# Shaping a minibinder for a MarR family regulator

An arginine on a strand of the target sits between an alanine-rich helical surface and a loop bearing more arginines. This site belongs to a DNA-binding MarR family transcriptional regulator from Actinomycetes, and the binder is a three-helix protein of 75 residues. Every structure and every effect on binding described here comes from computer prediction, not from measurement.

Target sequence: MTDAPLLLYVVKQLELATRARLDAVLKESGVTALQYTALSVLEHRPTMSAADLARASFVRAQSAADLIGALERRGLIERRIDPDSRRRMLISLTAEGRAFLDTYDPRVEELEEQMLADLGPEDRATFRAFLDTARRALS

Starting binder, the first lead: MTEFEEALEKLRREYREFKRRLRRGPGRVTRSAAEDLFDLAALMFDAVEGQPVDLSREAKEVAEEALDAAEEALQ

Folding the sequences together gives this model.
């Protein structure tokens, strides 16, 4: 077991693999895996600040503004100044953003099933629990 | 350089570019460009929590200026 790479490196390898496959699923759309992730977050939280969206999407602050701008220029999100705080921009899906997710969510779900195909339901539940535990420990 | 310091450097750079374009005329900045600067400045205000006091103060000053410029352009 001393020859096994640290789990930190295995997690990185998995992230790169899933990102590459997600980008391939999204190829004809022109939307990146990170952009899709942000849209998916907004689907579950329909209105978010830019900071909340960055944190929920695990995007660095300087990259979040670029990502939000790109999604807006594609017509998938809209921005408005928070009426309760002029120093905050609120972000939400447009109708086009929701339609995009209706099209691609099933394809992303197929990718996830492919990734987990060799894991039974009990193993999938354990996998999720371990990932969540590790994520929270670093948050 | 920390992620916060990288964000501050990006904000300074984008604000400087925004001002340069605005000096050439209000039509030299698009609505989308003003919204991008607004988001970057707003993200900086959220990011200052937990940072050293001197760095926080510097970041807030730049963010306030950038946010004001973006708001004016969005009017």
């Amino acid at each position: 077991m001393t020859d096994a790479p640290l789990l930190l490196y295995v997690v990185k390898q998995l992230e790169l693999a899933t990102r590459a496959r997600l980008d391939a699923v999204l190829k004809e759309s022109g939307v990146t895996a990170l952009q899709y992730t942000a849209l998916s977050v907004l689907e579950h939280r329909p209105t978010m600040s830019a900071a909340d969206l960055a944190r929920a999407s695990f995007v660095r602050a300087q990259s979040a503004a670029d990502l939000i701008g790109a999604l807006e220029r594609r017509g998938l999100i809209e921005r408005r100044i928070d009426p309760d705080s002029r120093r905050r921009m609120l972000i939400s899906l447009t109708a086009e953003g929701r339609a995009f997710l209706d099209t691609y969510d099933p394809r992303v779900e197929e990718l996830e099933e492919q990734m987990l195909a060799d894991l039974g339901p009990e193993d999938r539940a354990t996998f999720r629990a371990f990932l969540d535990t590790a994520r929270r420990a670093l948050s | 350089m920390t992620e916060f310091e990288e964000a501050l450097e990006k904000l300074r750079r984008e604000y400087r570019e925004f001002k340069r374009r605005l000096r050439r005329g209000p039509g030299r900045v698009t609505r989308s460009a003003a919204e991008d600067l607004f988001d970057l400045a707003a993200l900086m205000f959220d990011a200052v929590e937990g940072q050293p006091v001197d760095l926080s103060r510097e970041a807030k000053e730049v963010a306030e200026e950038a946010l004001d410029a973006a708001e004016e352009a969005l009017q």

## 1. A7L

Ala7, on binder helix 1, rests against the target's Gln62. What does leucine do here?

The mutant is predicted to bind much more tightly and becomes the current lead. Leu7 keeps that contact and also reaches target Ala61, probably covering surface that a methyl group leaves bare. Elsewhere, binder Ser32 gains a backbone hydrogen bond with target Arg79.

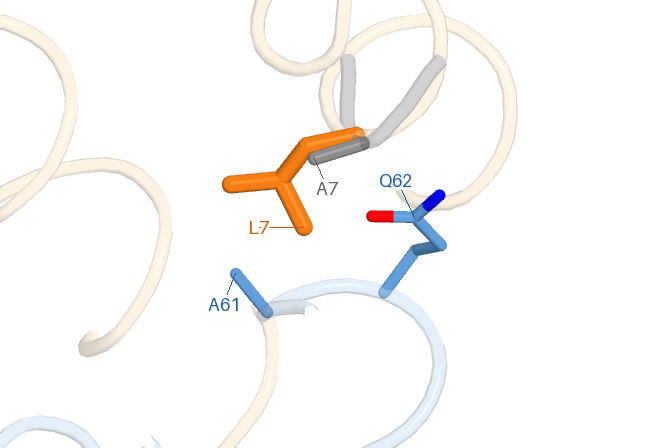
A7L, with the old side chain in gray, the new one in orange, and target Ala61 and Gln62 in blue. The close-ups each come from a single predicted structure, whose polar contacts are dashed; the text counts only contacts that most of the models share.

## 2. D36E

Binder Asp36, on helix 2, forms salt bridges with target Arg73 and Arg79. How does a longer acid fare?

It comes out far behind in the prediction. Glu36 keeps Arg73 but loses Arg79, touching target Gly69 and approaching target Asp66. The extra methylene seems to trade an attraction for a repulsion.

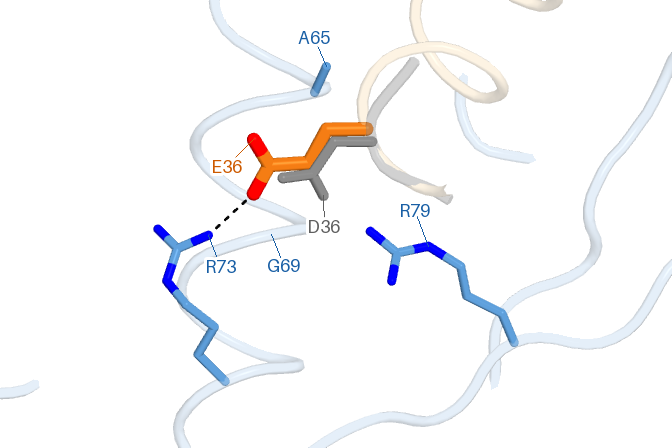
D36E with target Ala65, Gly69, Arg73 and Arg79.

## 3. L43G

On helix 2, Leu43 nestles among target Ala50, Ala51, Ala61 and Ala65. What happens with glycine?

Predicted binding is much weaker, and no reliable bound arrangement emerges. Glycine probably leaves this nonpolar patch uncovered and may also loosen the helix.

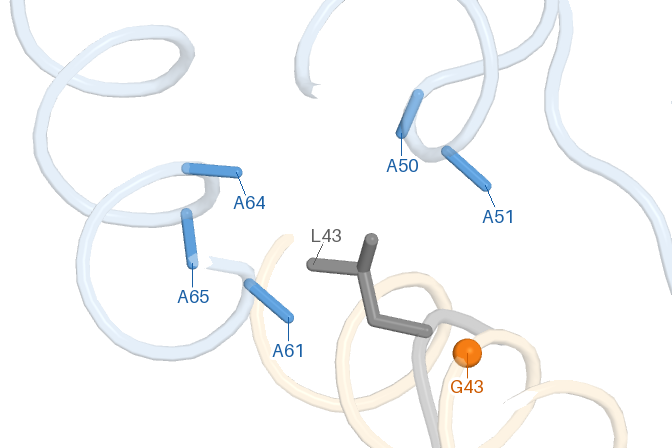
L43G with target Ala50, Ala51, Ala61, Ala64 and Ala65.

## 4. S32H

Ser32, on helix 2, hydrogen-bonds to target Glu72 and Arg73 and has a backbone hydrogen bond with Arg79. How does histidine compare?

The mutation is expected to hurt. His32 retains only the bond to Glu72, suggesting that its ring fits this polar cluster less well than a small hydroxyl.

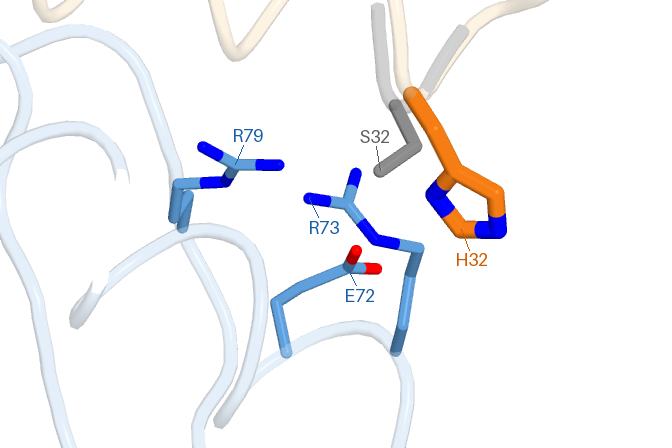
S32H with target Glu72, Arg73 and Arg79.

## 5. E6N

Glu6, on helix 1, pairs with target Arg60 and hydrogen-bonds to Gln62. What follows from a neutral asparagine?

The prediction is about level, so the current lead stays. Asn6 simply lies against Gln62. The lost bonds may be worth little because water competes for these polar groups.

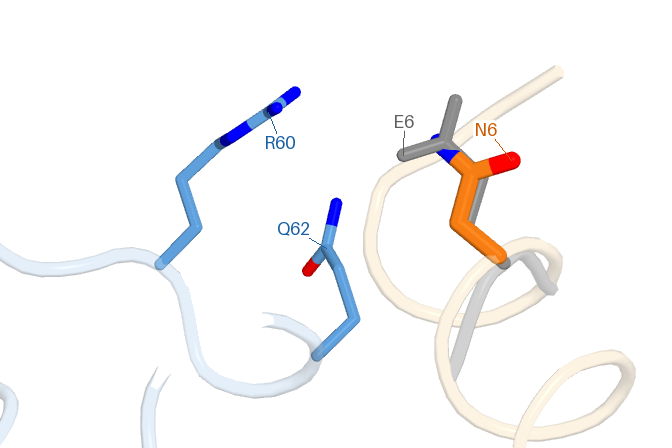
E6N with target Arg60 and Gln62.

## 6. L43A

Binder Leu43 covers the target's alanine patch. What if it becomes an alanine itself?

This mutant is predicted to bind far more weakly and cannot be placed reliably on the target. Alanine favors helices, so lost nonpolar bulk explains this result and the glycine one better than flexibility does.

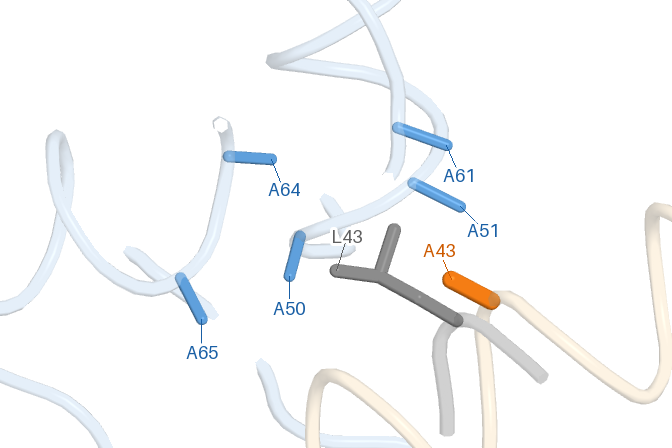
L43A with target Ala50, Ala51, Ala61, Ala64 and Ala65.

## 7. K10H

Lys10, on helix 1, lies against target Gln62 and forms a salt bridge with Asp66. What does histidine change?

The mutant falls behind in the prediction. His10 still touches Gln62, but the salt bridge disappears, presumably because histidine is shorter and mostly uncharged.

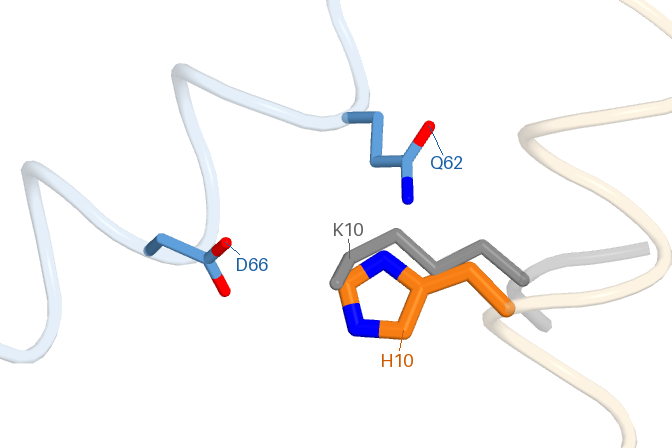
K10H with target Gln62 and Asp66.

## 8. F38A

Phe38, on helix 2, contacts target Ile81, Arg87, Arg88 and Met89. What is the effect of trimming it to alanine?

The mutation is expected to help and joins A7L in the current lead. Ala38 only grazes Met89, while binder Ala42 now meets target Arg88 and binder Glu71 meets target Ile81. Removing the ring may let the neighboring surfaces settle together, although some other packing is lost.

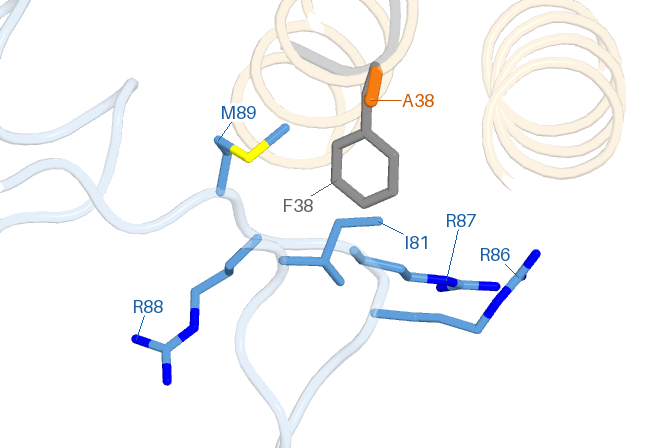
F38A with target Ile81, Arg86, Arg87, Arg88 and Met89.

## 9. L67E

Leu67, on helix 3, leans on Arg86 in the target's loop. How does glutamate do beside this arginine?

It lands far behind the current lead in the prediction. Glu67 forms a salt bridge with target Arg87, but binder Glu64 and Asp68 lose theirs with Arg86, and binder Ala42 leaves target Arg88. Another charge on this already acidic helix may disturb how the loop sits.

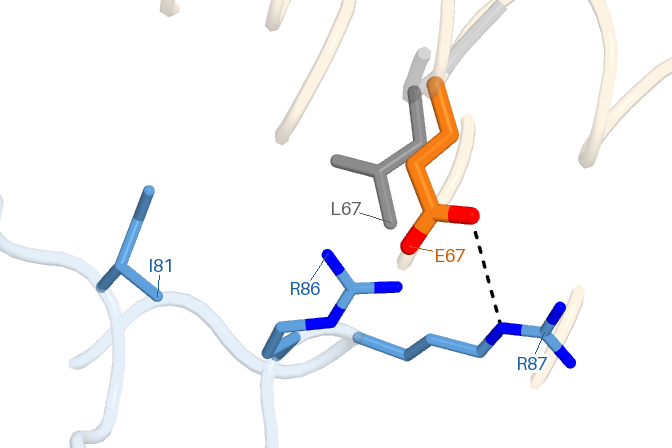
L67E with target Ile81, Arg86 and Arg87.

## 10. D36E

With F38A in place, binder Asp36 still bridges target Arg73 and Arg79. What does glutamate do in this background?

Again, much weaker binding is predicted. Glu36 keeps Arg73, gives up Arg79 and nears the like charge of target Asp66, while binder Ser32 once more loses its bond to target Glu72. The repetition suggests that the acid's length matters.

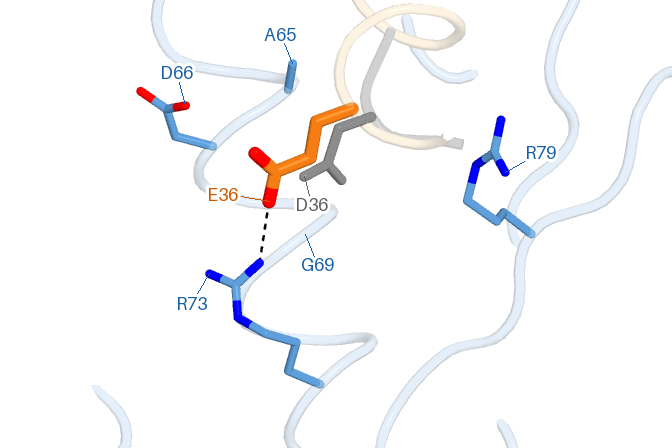
D36E with target Asp66, Gly69, Arg73 and Arg79.

## 11. L67Q

Binder Leu67 rests on target Arg86. How does glutamine fare in its place?

Predicted binding is essentially unchanged, and leucine stays. Gln67 keeps the contact and hydrogen-bonds to the backbone of Arg86. Since glutamine resembles glutamate in size, the penalty for L67E probably comes from charge.

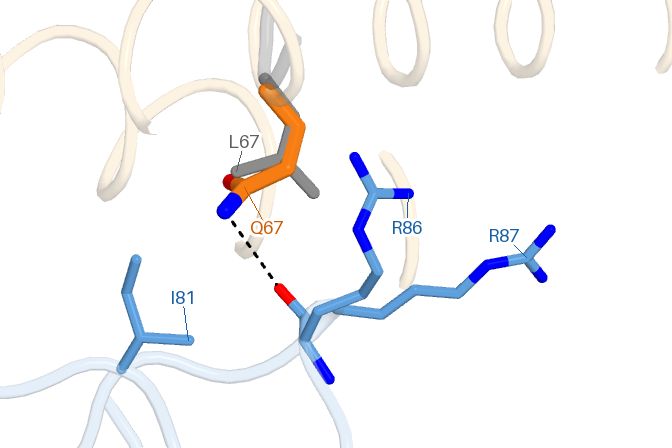
L67Q with target Ile81, Arg86 and Arg87.

## 12. D39R

Asp39, on helix 2, forms a salt bridge with target Arg79. What happens when arginine reverses its charge?

This is expected to hurt badly. No dependable complex is predicted, so contacts cannot show why, but a long, positive side chain would plausibly crowd and repel Arg79.

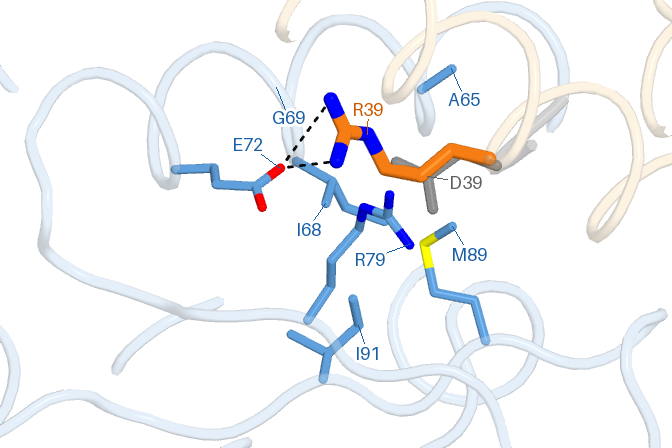
D39R with target Ile68, Glu72, Arg79 and Met89 among the surrounding residues.

## 13. L40G

Leu40, on helix 2, touches target Ala65. How does the design respond to glycine?

The mutant is predicted to bind more weakly. Gly40 has no lasting target contact, and binder Glu14 ends up near target Asp66, another acid. Lost packing, repulsion and a more flexible helix could all contribute.

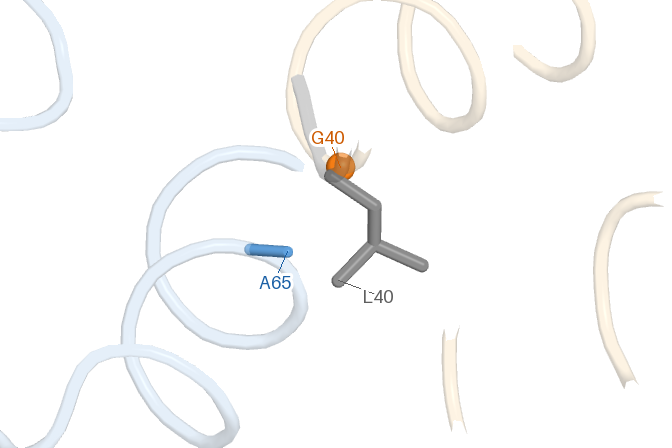
L40G with target Ala65.

## 14. D39T

Binder Asp39 pairs its charge with target Arg79. What does threonine do there?

It comes out ahead in the prediction and is carried into the current lead. Thr39 hydrogen-bonds to Arg79 and touches target Ile68, while binder Ala42 gains contact with target Met89. A compact side chain with both a hydroxyl and a methyl seems to suit this partly nonpolar spot.

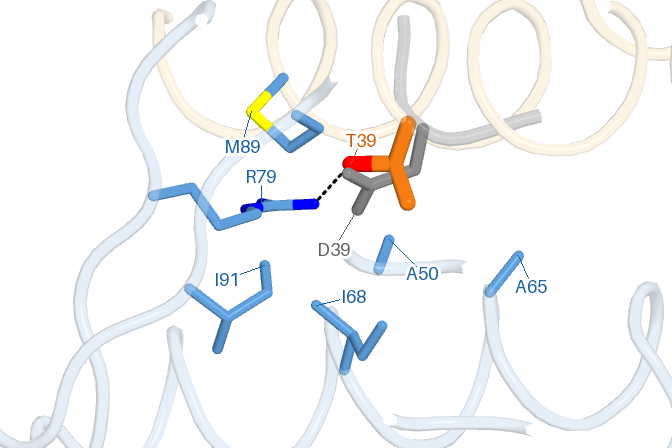
D39T with target Ala65, Ile68, Arg79 and Met89 among the surrounding residues.

## 15. E6Y

Binder Glu6 has a salt bridge to target Arg60 and a hydrogen bond to Gln62. How does tyrosine compare?

The two are about even in the prediction, and glutamate is kept. Tyr6 merely brushes Gln62. Together with E6N, this suggests that the position contributes little.

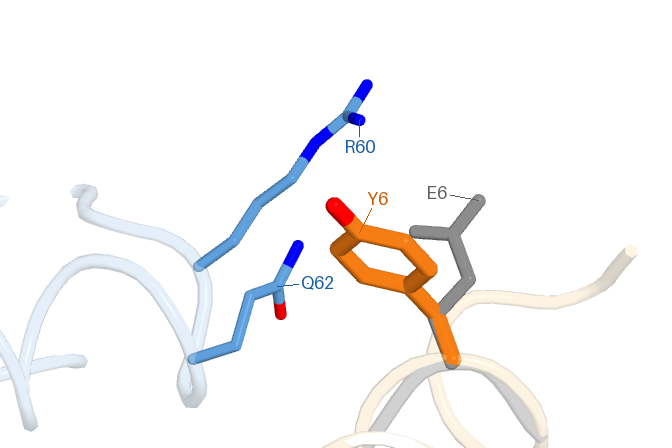
E6Y with target Arg60 and Gln62.

## 16. E64P

Glu64, on helix 3, forms salt bridges with target Arg86 and Arg87. What comes of proline here?

It is expected to make little difference, and the current lead stands. Pro64 makes no consistent target contact, so these bridges appear dispensable. Proline usually strains a helix, and the contacts do not explain why it is tolerated.

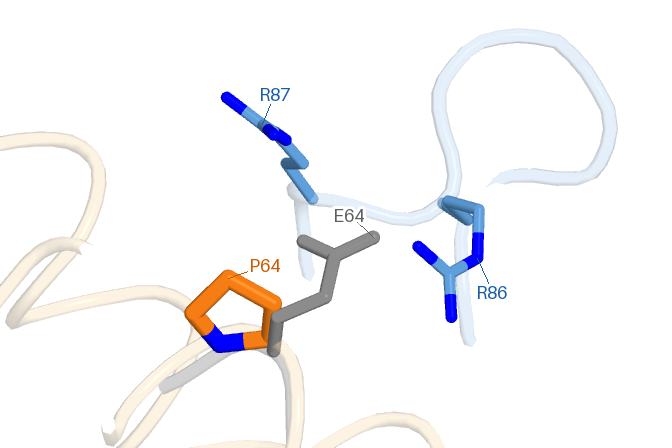
E64P with target Arg86 and Arg87.

## What this target wants

The best design overall is A7L+F38A+D39T, which comes out far ahead of the start in the prediction and has a confidently modelled interface.

Final sequence: MTEFEELLEKLRREYREFKRRLRRGPGRVTRSAAEDLATLAALMFDAVEGQPVDLSREAKEVAEEALDAAEEALQ

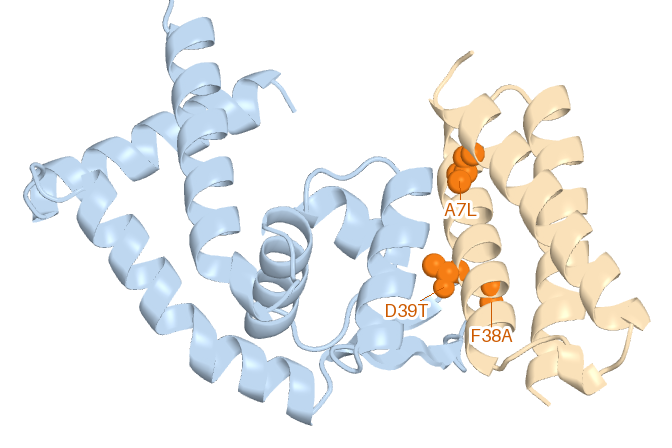
The whole final complex, with the target in pale blue, the binder in pale orange and the side chains of A7L+F38A+D39T as orange spheres.

The predictions favor leucines against the target's alanine-rich surface: binder Leu43 above all, and Leu7 by target Ala61 and Gln62. Binder Leu40 is also preferred to glycine, although its contact does not persist in the final complex. Around target Arg73 and Arg79, compact polar side chains do best, namely binder Ser32, Asp36 and Thr39. Binder position 10 favors lysine opposite target Asp66, and position 38 favors alanine over phenylalanine. Positions 6 and 64 tolerate the replacements tried, and position 67 accepts either leucine or neutral glutamine.

On the binder, the predictions argue against shrinking Leu43, lengthening Asp36, putting histidine at 10 or 32, placing arginine at 39, and adding a negative charge at 67.